User: A lone methionine sits among alanines and charged residues on a mostly helical face of my target, a tail assembly chaperone from an unclassified Queuovirinae phage.

The target sequence is: MKLADLFTRQTANETRNMPLELPDGSVSTEFHLEVLSTESDAFRRAETKAKRRAVEAAAIKDEDASADFQAEVEIEMLAAMVVGWNLDEEFTLEGVKELLRESNGNKERLSRFTATRSHWFEVKQKSSSTGSKQK

The starting minibinder is: SFERLAEDVEERIRATNSLEALIEFALEVQRAIEREPAGLRRQRYFDFIRVLRVAFKKAGENQEEFIEEIERRLDE

Computed backbone of the complex, before any changes:
Amino acid sequence: MKLADLFTRQTANETRNMPLELPDGSVSTEFHLEVLSTESDAFRRAETKAKRRAVEAAAIKDEDASADFQAEVEIEMLAAMVVGWNLDEEFTLEGVKELLRESNGNKERLSRFTATRSHWFEVKQKSSSTGSKQK
Amino acid sequence: SFERLAEDVEERIRATNSLEALIEFALEVQRAIEREPAGLRRQRYFDFIRVLRVAFKKAGENQEEFIEEIERRLDE
């Protein structure tokens, strides 16, 4: 194993296609978002902004308004990792945010997908049942 | 667990009248988030907001200073 085989930064900044969930709960074989990992530079920048947004949310005295602001912070963090789609509409950041507000299934999928390292990195350890990598 | 840390910090916040202690306890949660794996940190920012709200309410007449100091320290 060479040192560069341990590097993850460049791969974490690559896009992956996340299949979209349709309204009936099935997973599309045709349509997807183009997304980055939570290990990406884009997510790191979103985290810096999110710390300040958390302070703003905490200072909102009205509980319902605070909760609404918190929901928007979550959508902003998730949307920061979406860089494209293959929908029949022109890609826009506002369109991504609208999708995440209006499709809880896709919001939850995006959150899990971007945090799932195996979408970016090969998982050799899980194939250990055949054993060849351990030798 | 992180959730137990956040709950413990909330209890300490409720027990103090010191503005400096409120600030330090809230920032303890934020520093703990930075030690989490990247995949978990997004969820933890909501726990940070909850802790900040408890501390903010406790700050009472010092709420403006509390917010200003938290923002200043987050920029460091």

How does the binder meet that face?

Reply: Mainly through its third helix, which runs from the target's Met77 and Glu47 past Ala54 toward Glu63. All structures and binding changes here are computed predictions, unconfirmed by measurement.

User: The binder's Glu34 forms a salt bridge with the target's Lys51. Briefly: Glu34Pro and binding?

Reply: It improves predicted binding and is carried forward. Pro34 has no steady target contact, but the binder's Tyr45 gains the target's Ala50. Proline may favor a useful backbone shape, though the contacts leave that open.

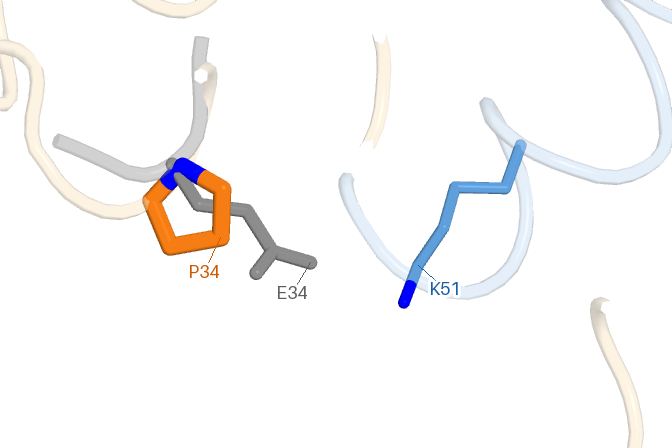
Glu34Pro beside the target's Lys51, with the old side chain gray, the new one orange and target residues blue. The close-ups each come from a single predicted structure, whose polar contacts are dashed; the text counts only contacts that most of the models share.

User: The binder's Ile49 rests against the target's Ala54, Ala57 and Gln70. Is binding lost with Ile49Val?

Reply: Yes, predicted binding declines, so Ile49 stays. Valine reaches the same residues, while the binder's Phe56 and Ile70 lose the target's Lys61 and Val55, respectively. The local contacts don't explain the decline.

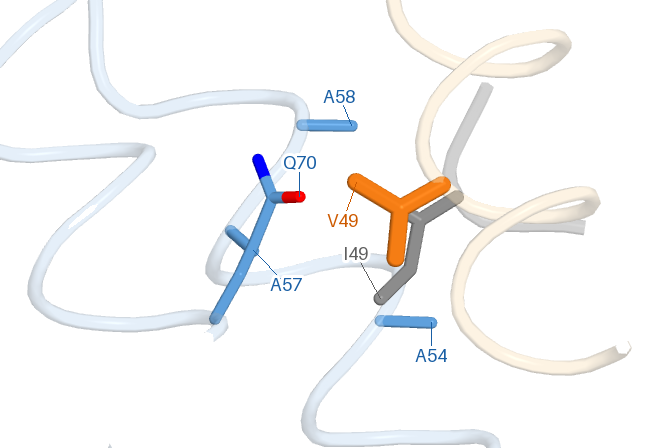
Ile49Val with the target's Ala54, Ala57, Ala58 and Gln70.

User: The binder's Arg41 lies along the target's Glu47 in a salt bridge, near the target's Arg44. Would Arg41Pro likely compromise the binder's hold?

Reply: Yes, the prediction is far worse. Pro41 makes no steady contact, and the binder's Arg42 leaves the target's Met77 and Leu78. Proline removes the charge and a backbone hydrogen-bond donor, so it probably both costs the bridge and unsettles its neighbor.

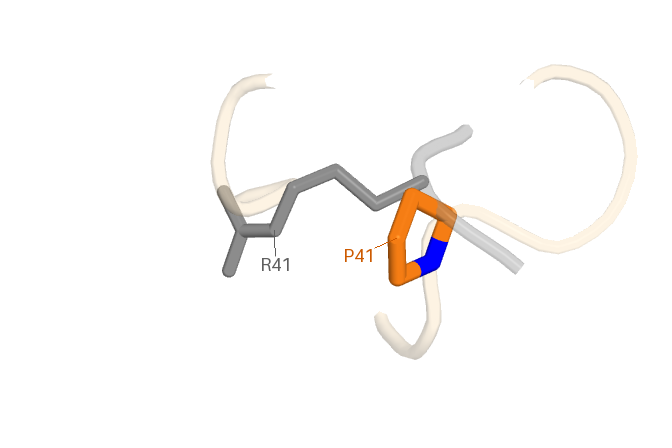
Arg41Pro, with the old binder laid onto the new pose and no target residue near enough to draw.

User: The binder's Tyr45 touches the target's Glu47, Ala50, Lys51 and Met77. What does Tyr45Gln do?

Reply: It impairs predicted binding. Glutamine keeps only Met77. A broad ring can apparently span the methionine and the hydrocarbon stems of the charged residues in a way that a slim polar chain cannot.

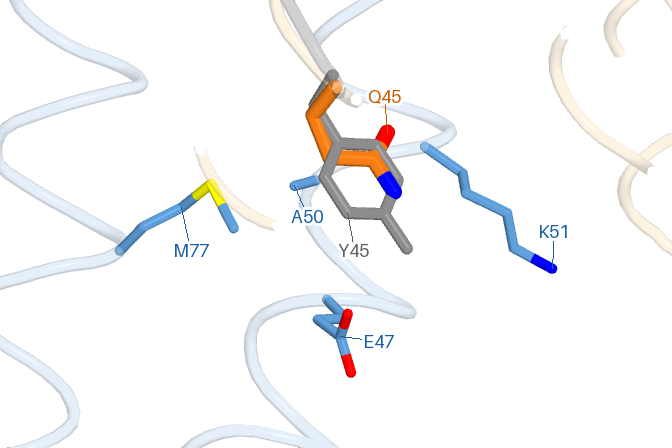
Tyr45Gln with the target's Glu47, Ala50, Lys51 and Met77.

User: The binder's Leu52 sits on the target's Ala54, Val55 and Ala58. Does binding suffer with Leu52His?

Reply: Yes, predicted binding falls sharply. Histidine keeps Val55 and Ala58 but loses Ala54, and the binder's Tyr45 and Ile49 also shed contacts. Those small nonpolar target side chains offer no hydrogen-bond partner, which probably makes a polar ring a poor fit.

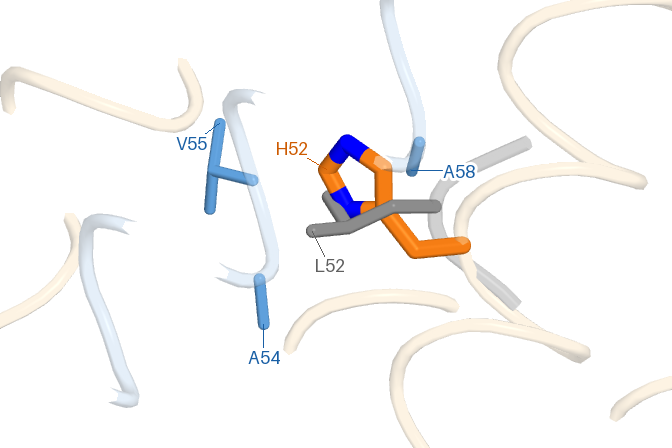
Leu52His with the target's Ala54, Val55 and Ala58.

User: Back to the binder's Ile49, on the target's Ala54, Ala57 and Gln70. Would Ile49Thr likely loosen the hold?

Reply: Unlikely; the modelled hold tightens, and this becomes the best design so far. Threonine keeps Ala54 and Gln70 and gives up Ala57, while the binder's Phe46 gains the target's Met77. That gain may help, but smaller size alone is no explanation, since valine fares worse.

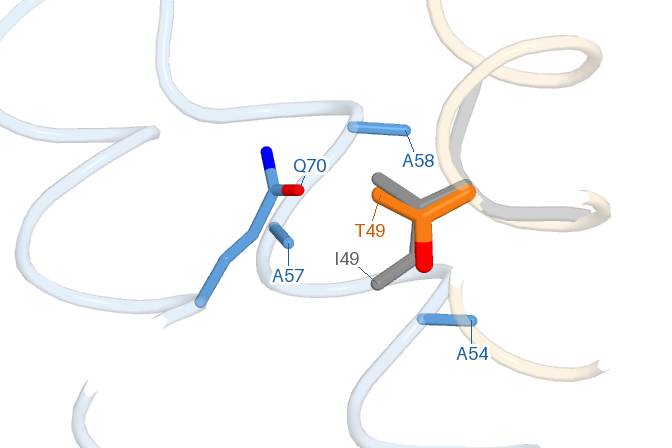
Ile49Thr with the target's Ala54, Ala57, Ala58 and Gln70.

User: With Thr49 in place, the binder's Arg41 still pairs with the target's Glu47. Briefly: Arg41Pro here?

Reply: It severely impairs predicted binding. Proline now touches the target's Thr38, Phe43 and Ala115, but the Glu47 bridge is gone. The binder's Arg42 trades the target's Phe43, Met77 and Leu78 for a salt bridge with Glu108. The new contacts seem poor substitutes.

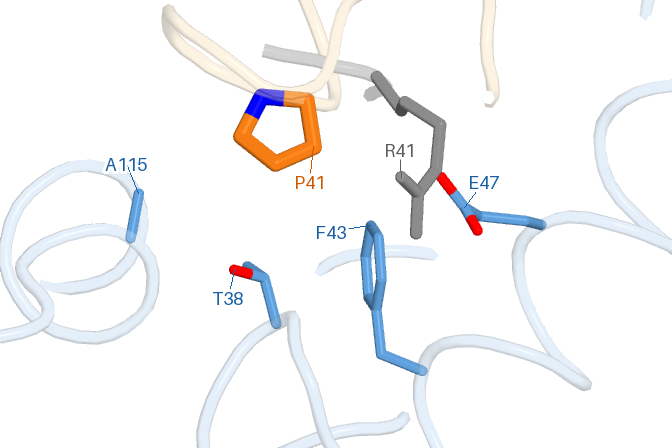
Arg41Pro with the target's Thr38, Phe43, Glu47 and Ala115.

User: The next design combines Arg41Pro, Phe46Tyr and Arg53Lys. Besides that Glu47 bridge, the binder has Phe46 on the target's Gln70, Val73, Glu74 and Met77. Its Arg53 touches Ala58, pairs with Glu63, and hydrogen-bonds to Ser66 and the backbone of Ala57, Ala58 and Ile60. Is binding lost?

Reply: Yes, predicted binding drops steeply. Pro41 again loses Glu47. Tyr46 hydrogen-bonds to Glu74 but leaves Val73 and Met77, and Lys53 keeps its other contacts without the backbone bonds. Arg41Pro is similarly damaging alone, so this says little about its companions.

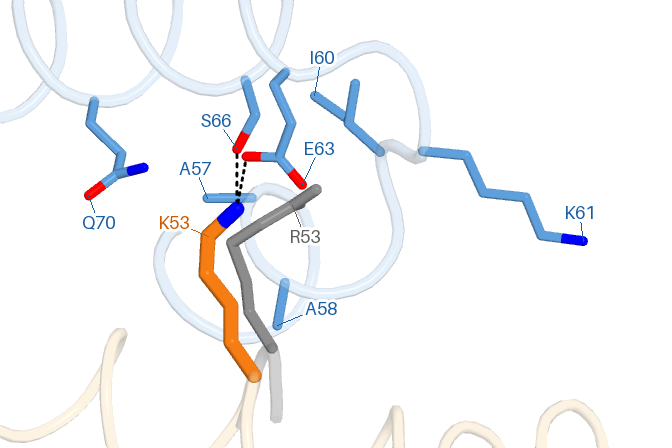
Arg53Lys with the target's Ala57, Ala58, Ile60, Lys61, Glu63, Ser66 and Gln70.

User: Would Phe46Arg likely compromise the hold, given that the binder's Phe46 covers the target's Gln70, Val73, Glu74 and Met77?

Reply: Yes, the computed hold weakens. Arginine forms a salt bridge with Glu74 but gives up the ring's packing. Covering this partly nonpolar patch seems to matter more than matching its charge.

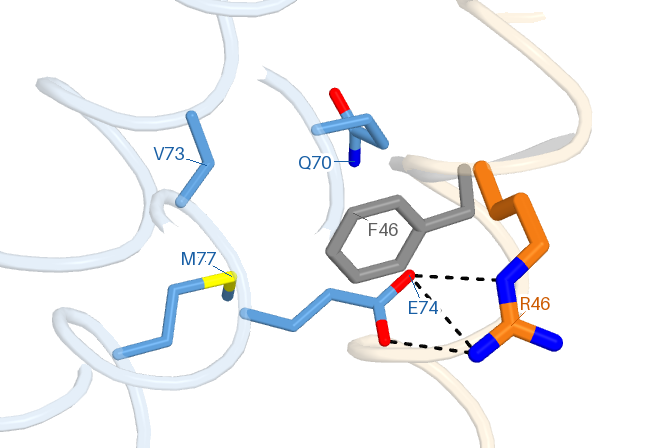
Phe46Arg with the target's Gln70, Val73, Glu74 and Met77.

User: The binder's Thr49 touches the target's Ala54 and Gln70, its Arg53 bonds to Glu63, Ser66 and nearby backbone, and its Ile67 lies on Val55 and Ala59. What about Thr49Val, Arg53Lys and Ile67Arg together?

Reply: They improve predicted binding, and all carry forward as the best design so far. Val49 adds the target's Ala57 and Ala58. Lys53 keeps Ala58, Glu63 and Ser66 but loses the backbone bonds, and Arg67 still covers Val55 and Ala59. Fuller packing on the alanines may help, but no edit can be credited separately, and valine fares worse than isoleucine in the earlier setting.

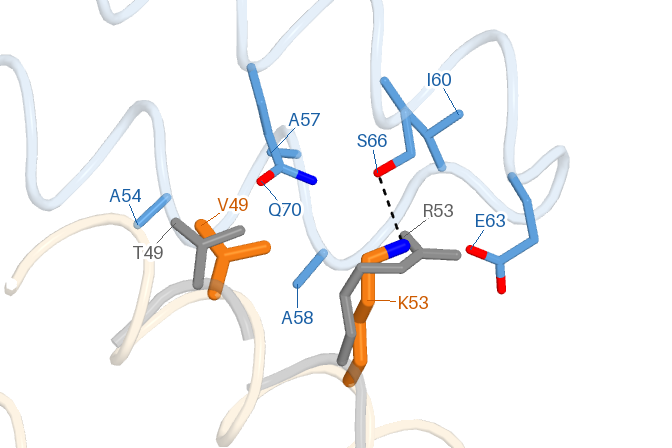
Arg53Lys and Thr49Val with the target's Ala54, Ala57, Ala58, Ile60, Glu63, Ser66 and Gln70.

User: The binder's Leu40 has no steady target contact. Is binding lost with Leu40Thr?

Reply: No, predicted binding is about the same, and Leu40 stays. Threonine makes no steady contact either, so the position probably contributes little to the interface.

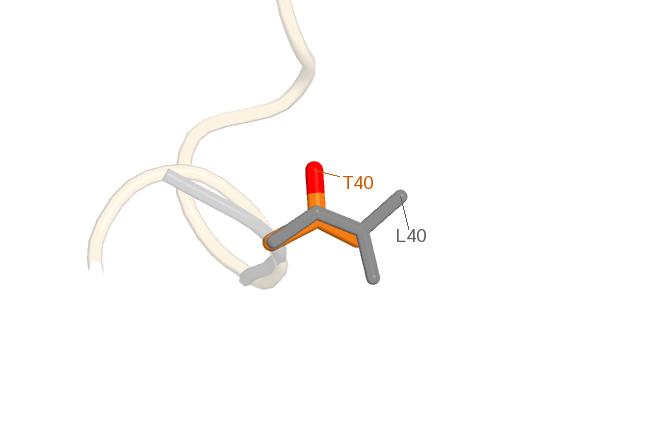
Leu40Thr, with no target residue near enough to draw.

User: The binder's Phe46 now rests on the target's Gln70, Val73 and Glu74. Would Phe46Glu likely weaken the hold?

Reply: Yes, it is predicted to weaken. Glutamate loses that packing and puts a negative charge beside Glu74. Repulsion may contribute, but arginine also fares worse, so the missing ring is the likelier shared cause.

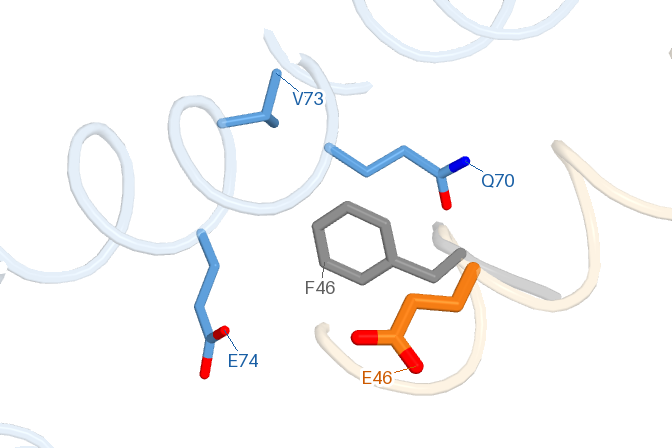
Phe46Glu with the target's Gln70, Val73 and Glu74.

User: The binder's Arg42 pairs with the target's Glu74, hydrogen-bonds to Ser111 and touches Met77 and Leu78. Its Tyr45 now hydrogen-bonds to Glu47 while covering Ala50, Lys51 and Met77, and its Phe48 touches Ala54. Briefly: Arg42Pro, Tyr45Phe and Phe48Val?

Reply: They greatly impair predicted binding. The binder shifts, and its Arg41 loses Glu47. Pro42 touches only Glu74, Val48 just grazes Ala54, and Phe45 moves onto the target's Ala50, Arg53, Ala54, Gln70 and Val73. Lost polar anchors may explain the slide, though the edits can't be separated.

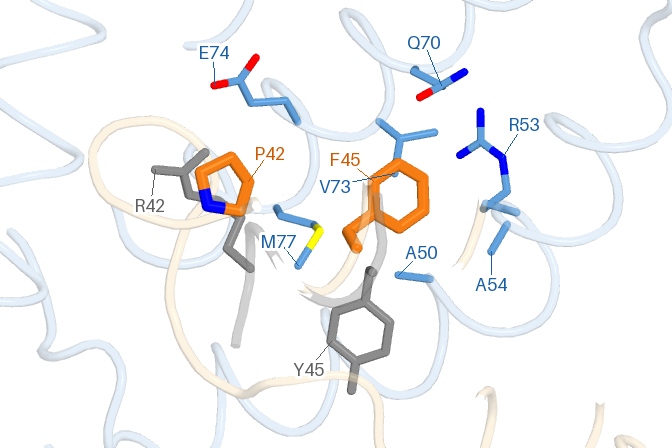
Tyr45Phe and Arg42Pro with the target's Ala50, Arg53, Ala54, Gln70, Val73, Glu74 and Met77.

User: The binder's Gln30 leans on the target's Lys51, and its Arg42 and Tyr45 have the contacts just described. Does binding decline with Gln30Arg, Arg42Val and Tyr45Asp?

Reply: Yes, the prediction is far worse, and the binder's placement is too uncertain to assign contacts. Valine cannot form a salt bridge, aspartate might repel the target's Glu47, and arginine might repel Lys51, but these are only chemical guesses.

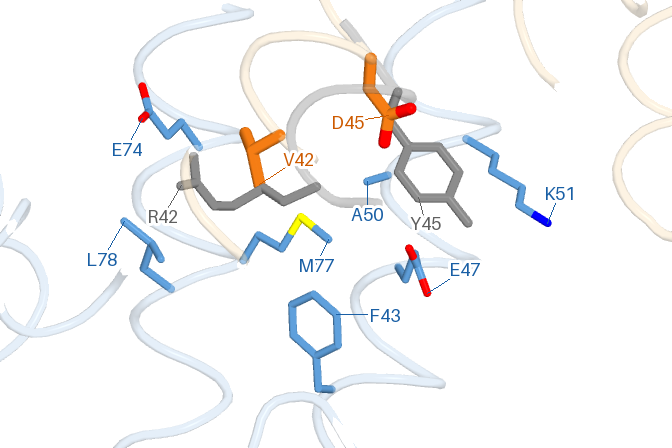
Arg42Val and Tyr45Asp with the target's Phe43, Glu47, Ala50, Lys51, Glu74, Met77 and Leu78.

User: The binder's Pro34 has no steady target contact. Would Pro34Asp likely compromise the hold?

Reply: Yes, the modelled hold loosens. Aspartate restores a salt bridge with the target's Lys51, but the binder's Tyr45 loses its hydrogen bond to Glu47 and its Phe46 leaves Val73. Both acids trail proline here, suggesting that backbone shape outweighs this bridge.

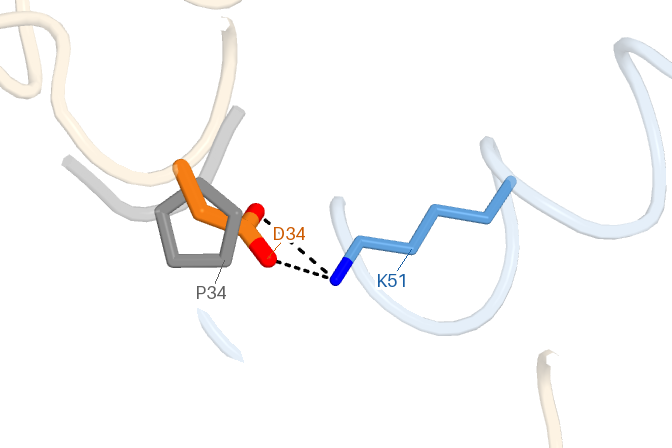
Pro34Asp beside the target's Lys51.

User: The binder's Phe46 covers the target's Gln70, Val73 and Glu74, its Phe48 touches Ala54, and its Val49 meets Ala54, Ala57, Ala58 and Gln70. What do Phe46Leu, Phe48Tyr and Val49Thr do?

Reply: They strongly impair predicted binding. Leu46 only brushes Gln70, Tyr48 keeps Ala54, and Thr49 retains just Ala57 and Ala58. The binder's Glu71 and Asp75 also lose their bonds to the target's Arg52. Thinner packing is a plausible cause, but no single edit can be blamed.

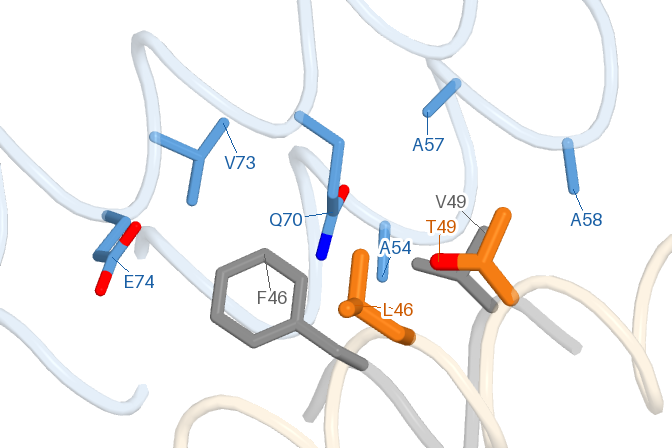
Val49Thr and Phe46Leu with the target's Ala54, Ala57, Ala58, Gln70, Val73 and Glu74.

User: Which design is best overall?

Reply: The one that differs from the start by Glu34Pro, Ile49Val, Arg53Lys and Ile67Arg. It is predicted to bind far better than the starting binder, with a confidently modelled interface.

Its sequence is: SFERLAEDVEERIRATNSLEALIEFALEVQRAIPREPAGLRRQRYFDFVRVLKVAFKKAGENQEEFREEIERRLDE

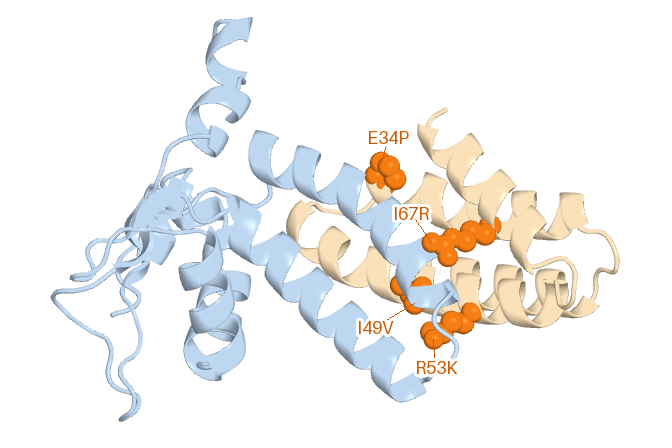
The final complex, with the target pale blue, the binder pale orange and side chains that differ from the start as orange spheres.

User: What does this target want from a binder?

Reply: The predictions favor a helix with positive charges flanking a nonpolar middle. At one end, the binder's Arg41 and Arg42 pair with the target's Glu47 and Glu74. At the other, lysine or arginine at binder position 53 meets the target's Glu63 and Ser66. Between them, the binder's aromatic Tyr45 covers the target's Met77 and Lys51, its Phe46 covers Val73, and its nonpolar Leu52 covers Ala54, Val55 and Ala58. Binder position 49 takes a compact branched side chain, with the best choice depending on context, and position 34 favors proline over an acid.

The predictions disfavor proline at binder position 41, glutamine at 45, either charge at 46 and histidine at 52. Replacing Arg42 also looks risky, though it is only changed alongside other edits. On this face, a new salt bridge is not expected to repay the loss of good packing.